Interviewer: What is the target, and where does the work begin?
Target, a MaoC-like domain-containing protein from Vibrio ishigakensis, possibly one domain of it: MFLTPYFVQENNQFHFTRAQASNFAKGIAGDFNPIHDEDNSRFCVPGDLLFAVMLQQEGISRSMEFTFSGMVTEGTELHINHESEENKAVVDENDKVYLACTVRAKTVRMPSLSKK
Starting binder, a nanobody: EVQLVESGGGLVQPGGSLRLSCAASGRTLSTFIAGWYRQAPGKGRELVAGIFIGGGNTGYADSVKGRFTISRDNAKNTLYLQMNSLRPEDTAVYYCAFVLRRNGGNTMIYYAYWGQGTLVTVSS

Modelled complex:
């Protein structure tokens, strides 16, 4: 889809390079915070990119609340952990949570399109 | 707070063209992504085309690449879908969606607003 140039996916895991995340922040999200610059010693992946990957993988709902609990750096291997149909999380290989997603106020017109 | 009205659907023969419009009103200032979805009878709603508002980057479902074009007119606050070389399998109700984002400190909230839909029927 249109996120392919902004992350690396293999099997059910994904990660980001500094270039991918920086290009997304500046070119797509309009986020010019220096912590998303490739050469910043405190580099992190923009939250909008994590949302966009979650949206592509899990689909769109009427309301989705995202709580960020860790800073994703380049190369961190992540996957989506489904605690329930309404609660999902982006975690690393040690189950550290970086992003928690709560789906609220769903309607019948908004099931996930990522079902394959 | 955001209202979306689709128009431009109708009956068209295979190979024909239609242009869908999505007029947005209300507070669309924080829109992050806008797009077109469709739902055929007995099927789930699928993404057809999307556009990132800040960067203008677009994307398409494989089934419509090369035939459909998404665009926007910021002055009119209107999203378009140009559909060419239409096929019977494109028959569906087409919905536009605007996804807004709001910063809540350590929380980011994304809201999806949908139109009522416009029917496209492709049939001999």

Designer: Residues are numbered sequentially along each chain. The target's site is mostly greasy: F2, F24, I28, F51, I60, F66 and F68 are all there, with glycines G27 and G30 close by. Charge is sparse, and D48 is the acid that matters most, because the binder's R101 forms a salt bridge with it and Y110 hydrogen-bonds to it.

Interviewer: How solid is the evidence?

Designer: It is all computed: a model predicts the interfaces and scores them to estimate changes in binding, and nothing is measured. Whether any design really binds is unknown.

Interviewer: Take F32L + V99P. In the template, F32 in CDR1 lies against target A29, D48 and F51, and V99 in CDR3 touches F51. Is this design worse at binding than the template?

Designer: Yes, it is predicted to be worse, so the template stays. The model finds no reliable placement for either new residue. Leucine is greasy but lacks phenylalanine's flat ring, which may matter beside F51, though proline arrives at the same time and the two can't be separated.

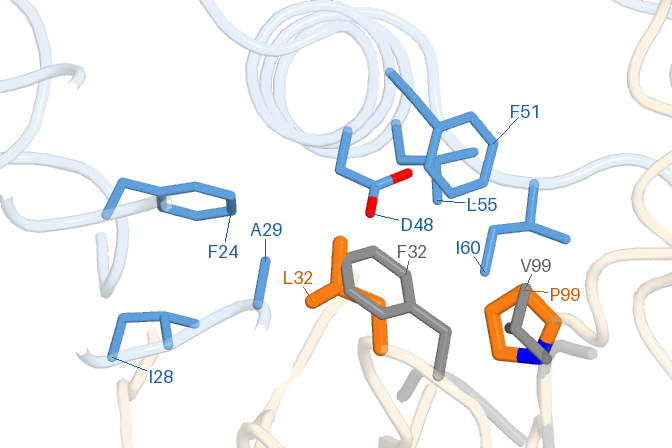
F32L and V99P with target residues A29, D48 and F51 among those drawn; the old side chains are gray, the new ones orange and the target's residues blue. Here and below, any dashes link polar atoms that lie close in one sampled model; a bond that most other predictions lack is treated as absent in the text.

Interviewer: Next is G59F + R102F. G59 in CDR2 only grazes target F2, and R102 in CDR3 has no lasting contact. Does the pair undermine what the template does well?

Designer: No, it is predicted to build on it, and this design becomes the template. F59 now rests on F2, while F102 still finds no steady partner. The likely gain is one aromatic ring meeting another where glycine had no side chain to offer.

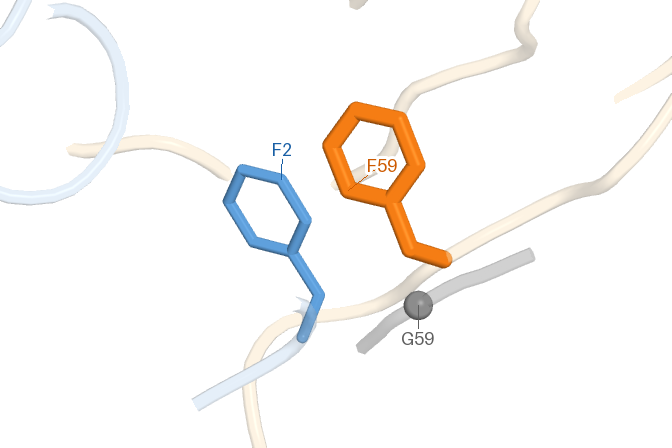
G59F beside target residue F2.

Interviewer: Now F32N + I109R. F32 still covers A29, D48 and F51, and I109 in CDR3 sits on target E65. Would this binder hold the target more firmly?

Designer: No, far less firmly, by the model's estimate, and the template is kept. Neither new residue gets a dependable position. Asparagine is small and polar, so it probably can't replace the greasy surface F32 gives F51. The arginine is harder to judge, since a positive charge near E65 might have been expected to help.

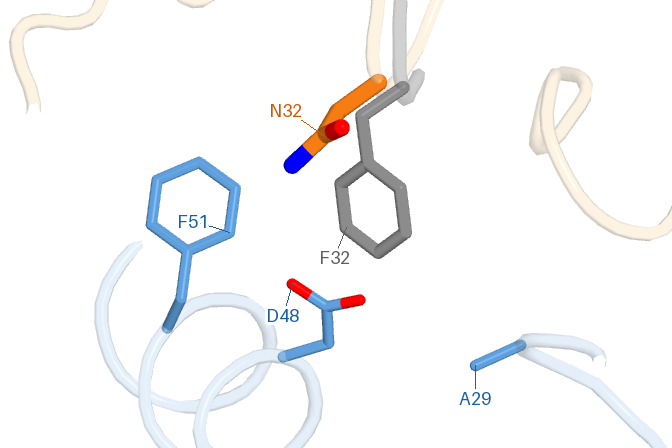
F32N with target residues A29, D48 and F51.

Interviewer: F52Y + F59W stays within CDR2. F52 nestles among target F2, F24 and I28, and F59 rests on F2. What affinity change is expected?

Designer: A large predicted decrease, so the template is unchanged. The model can't place either new side chain with confidence. Tyrosine adds a polar hydroxyl to a ring surrounded by greasy residues, which may be the problem, but the tryptophan could share the blame.

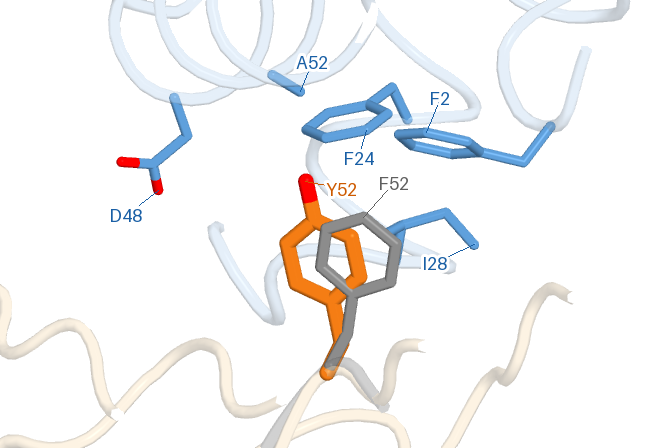
F52Y laid onto the earlier design's pose, near target residues F2, F24 and I28.

Interviewer: M108I + A112D moves to CDR3. M108 lies on target F68, and A112 on I60. Is this design worse than the template?

Designer: Yes, it is predicted to be far worse, and the template stands. Again no trustworthy placement emerges. Aspartate brings a negative charge to the spot where alanine met greasy I60, a plausible cause, although this pair alone doesn't clear the isoleucine.

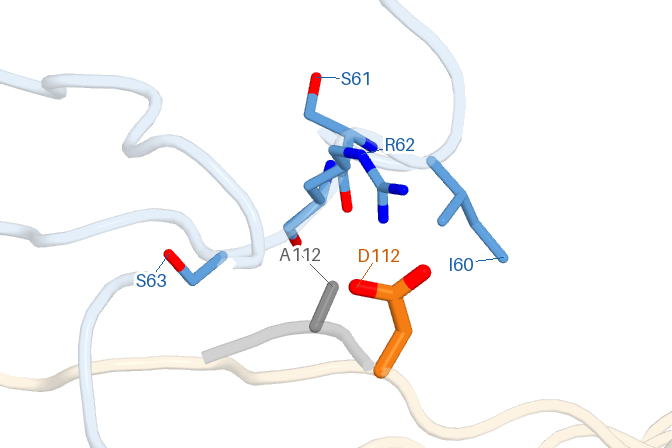
A112D with target residues I60, S61, R62 and S63.

Interviewer: Y110T + A112P, then. Y110 in CDR3 hydrogen-bonds to D48 and covers F51 and F66, while A112 touches I60. Does the pair undermine the template?

Designer: Yes, it is predicted to undermine it, and the template remains. The binder shifts. T110 still reaches F51 and F66 but loses the bond to D48, and P112 moves onto S61 and R62. R101 also stops resting on D48. Threonine is smaller and has no ring, so a weaker anchor at 110 is a fair inference, with proline's share unknown.

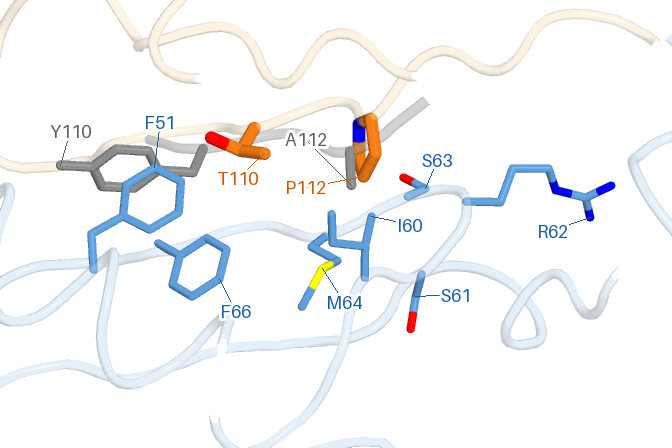
Y110T and A112P among target residues F51, I60, S61, R62 and F66.

Interviewer: What about G55R + G104Y? G55 in CDR2 makes a backbone-to-backbone hydrogen bond with target I28, and G104 in CDR3 touches nothing steadily. Would the binder hold on more firmly?

Designer: Yes, more firmly, according to the prediction, and this is the new template. R55 keeps the backbone bond and spreads over G27, I28 and G30. Y104 gains no steady contact here, and F32 loses its touch on A29. The long arginine side chain probably covers surface that glycine left bare.

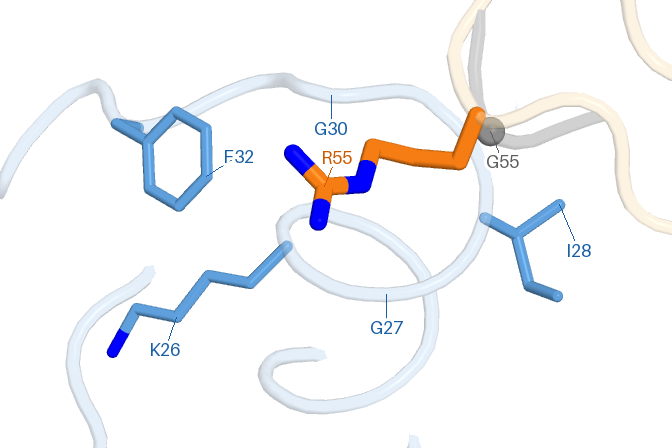
G55R over target residues G27, I28 and G30, with K26 and F32 nearby.

Interviewer: Consider N106G + M108I. In CDR3, N106 pairs backbone to backbone with target F68. M108 does the same with F66, and its side chain lies on F68. What change in affinity is expected?

Designer: A predicted decrease, so the template holds. I108 keeps both of M108's contacts, but G106 loses the bond to F68 and merely brushes F66. That lost bond is the visible difference, though the pair can't prove it is the cause.

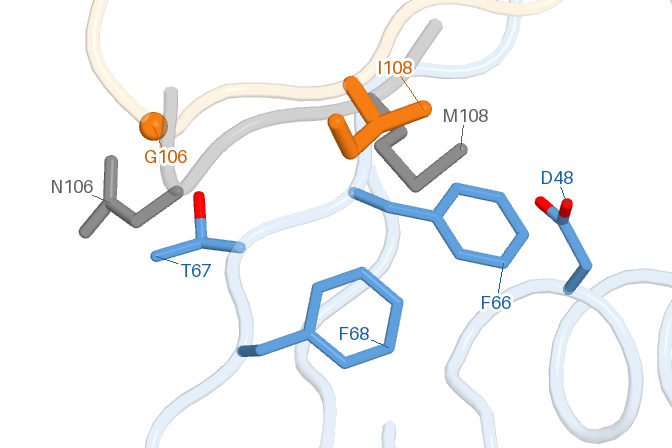
N106G and M108I near target residues F66, T67 and F68.

Interviewer: V99I + M108I keeps that isoleucine but changes its partner. V99 touches F51, and M108 has the contacts just described. Is this design worse than the template?

Designer: No, it is predicted to be equivalent, so the template isn't replaced. I99 reaches F51, L55 and I60, and I108 again keeps its contacts, while the pose shifts. Both swaps trade one greasy side chain for another, which may be why little changes.

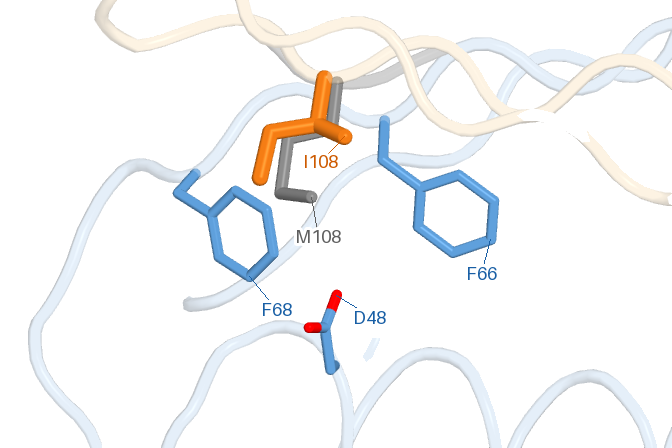
M108I with target residues D48, F66 and F68.

Interviewer: I109G + Y110R strips one side chain and charges another. I109 sits on E65. Y110 bonds to D48, covers F51 and F66, and pairs with M64 through its backbone. Does this undermine the template?

Designer: Yes, the prediction is worse, and the template stays. The pose moves, G109 and R110 make only glancing contacts, and M108 and A112 lose theirs with F68 and I60. F32 picks up F24 and A52, and R101 bonds to the backbone of A29, but the model doesn't count that as enough. Losing the aromatic ring at 110 is a likely factor.

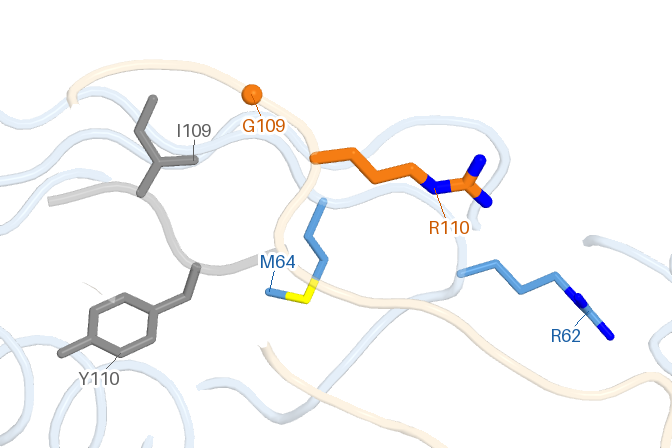
Y110R and I109G near target residues R62 and M64, with the old binder laid onto the new pose.

Interviewer: G54A + N106G brings back the glycine at 106. G54 in CDR2 barely meets I28 and A29, and N106 has its backbone bond to F68. Would the binder hold more firmly?

Designer: Yes, more firmly, the model predicts, and this design becomes the template. A54 now rests on A29. The bond from N106 disappears, as does R55's backbone bond to I28. Alanine's small methyl group may help by filling a little space. Evidently, losing the N106 bond doesn't rule out a better prediction.

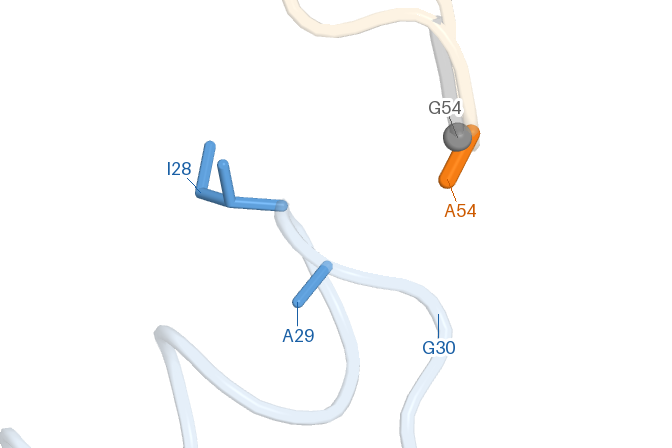
G54A with target residues I28, A29 and G30.

Interviewer: M108I + A112L: M108 lies on F68 and A112 on I60. What is the expected affinity change?

Designer: A decrease is predicted, and the template is kept. Both new residues hold the old contacts. Y110 even adds a backbone bond with F66, and Y111 touches E65. The contacts don't explain the loss, though leucine may be too bulky for alanine's place.

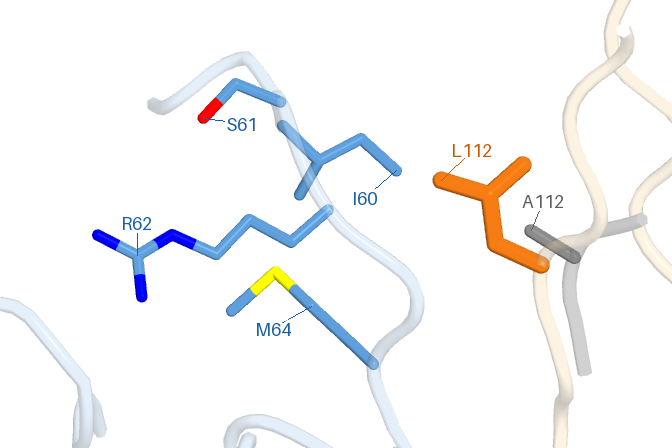
A112L with target residues I60, S61, R62 and M64.

Interviewer: T107S + A112L repeats the leucine. T107 in CDR3 has no steady contact, and A112 still meets I60. Is this design worse?

Designer: Yes, it is predicted to be worse, so the template remains. S107 touches nothing steadily either, L112 stays on I60, and R55 gains a hydrogen bond to the backbone of G27. Since serine is a mild change away from the target, suspicion leans towards the leucine's size.

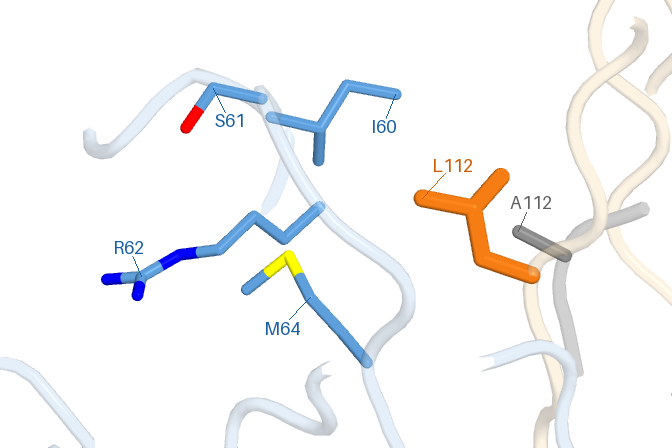
A112L, here alongside T107S, with target residues I60, S61, R62 and M64.

Interviewer: And I53V + A112L? I53 in CDR2 has no steady contact, and A112 sits on I60. Does it undermine the template?

Designer: Yes, by prediction it does, and the template stands. Yet L112 touches both I60 and M64 and adds a backbone bond with M64, R55 bonds to the backbone of G27, and Y110 rests on D48. More contacts, poorer prediction: the list doesn't explain it, but crowding by leucine remains possible.

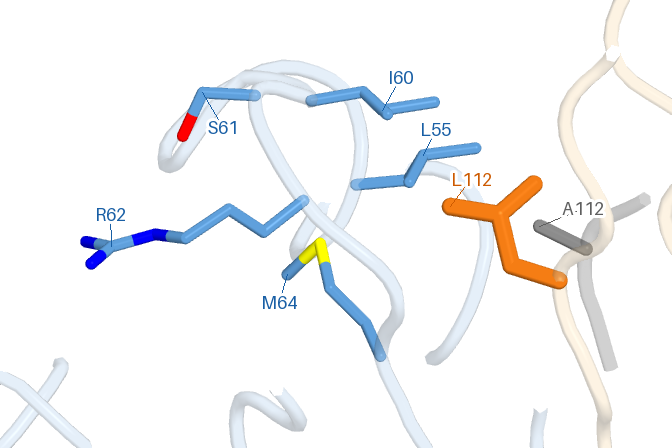
A112L, here alongside I53V, with target residues L55, I60 and M64.

Interviewer: F32Y + F52Y adds two hydroxyls. F32 lies on D48 and F51, and F52 on F2, F24 and I28. Would this binder hold more firmly?

Designer: No, far less firmly, the model predicts, so the template is unchanged. Y32 keeps its contacts and gains a hydrogen bond to the backbone of D48, while Y52 loses F2. A polar group in F52's greasy surroundings is the likelier trouble, but the pair doesn't isolate it.

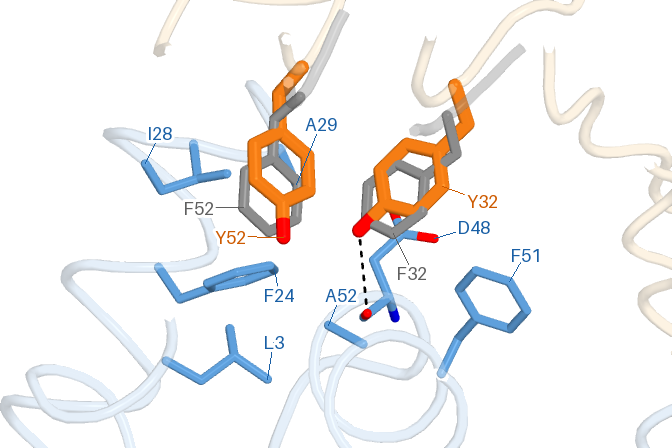
F32Y and F52Y with target residues F24, I28, D48 and F51.

Interviewer: N57L + Y104M: N57 in CDR2 touches I28, and Y104 now rests on target L113. What affinity change is expected?

Designer: A predicted decrease, and the template is retained. L57 still meets I28, but M104 has no steady contact. The lost aromatic contact with L113 may account for it, though leucine's effect isn't separated.

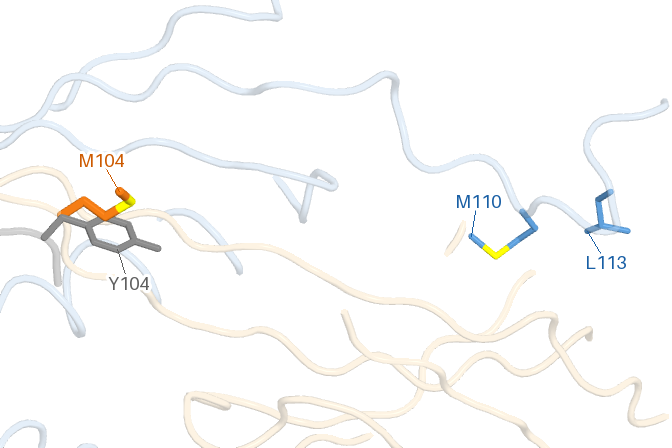
Y104M with target residues M110 and L113.

Interviewer: Which design stands as the overall best?

Designer: The one with G54A + N106G, built on the two earlier gains. It is predicted to be far better than the start, with moderate confidence in its interface. F102 and Y104, idle when introduced, now rest on M110 and L113.
Best design: EVQLVESGGGLVQPGGSLRLSCAASGRTLSTFIAGWYRQAPGKGRELVAGIFIARGNTFYADSVKGRFTISRDNAKNTLYLQMNSLRPEDTAVYYCAFVLRFNYGGTMIYYAYWGQGTLVTVSS

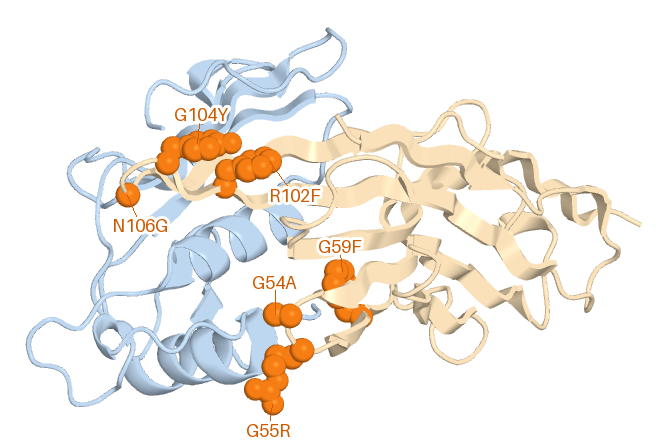
The whole final complex, with the target pale blue, the binder pale orange and the side chains that differ from the start as orange spheres.

Interviewer: So what does this target want from a binder?

Designer: The predictions favor phenylalanine at 32 and 52, facing F51 and the F2, F24 and I28 cluster. Every replacement tried there scores worse, always alongside another mutation. They favor an aromatic at 59 for F2, with phenylalanine the one that succeeds, and a long arginine at 55 over G27, I28 and G30. A small alanine at 54 suits A29.

Interviewer: And in CDR3?

Designer: Keep tyrosine at 110, where it meets D48, F51 and F66, and keep R101 facing D48. Tyrosine at 104 looks useful against L113. Position 108 seems to accept methionine or isoleucine, and 99 a greasy side chain such as valine or isoleucine. Position 106 is unsettled, since glycine appears in both a better and a worse design.

Interviewer: What should be avoided?

Designer: Anything larger than alanine at 112: aspartate, proline and leucine all come with worse predictions, leucine with three different partners. Avoid polar or charged groups against the greasy patches too, and don't trust a longer contact list by itself, because some designs gain contacts and are still predicted to bind less well.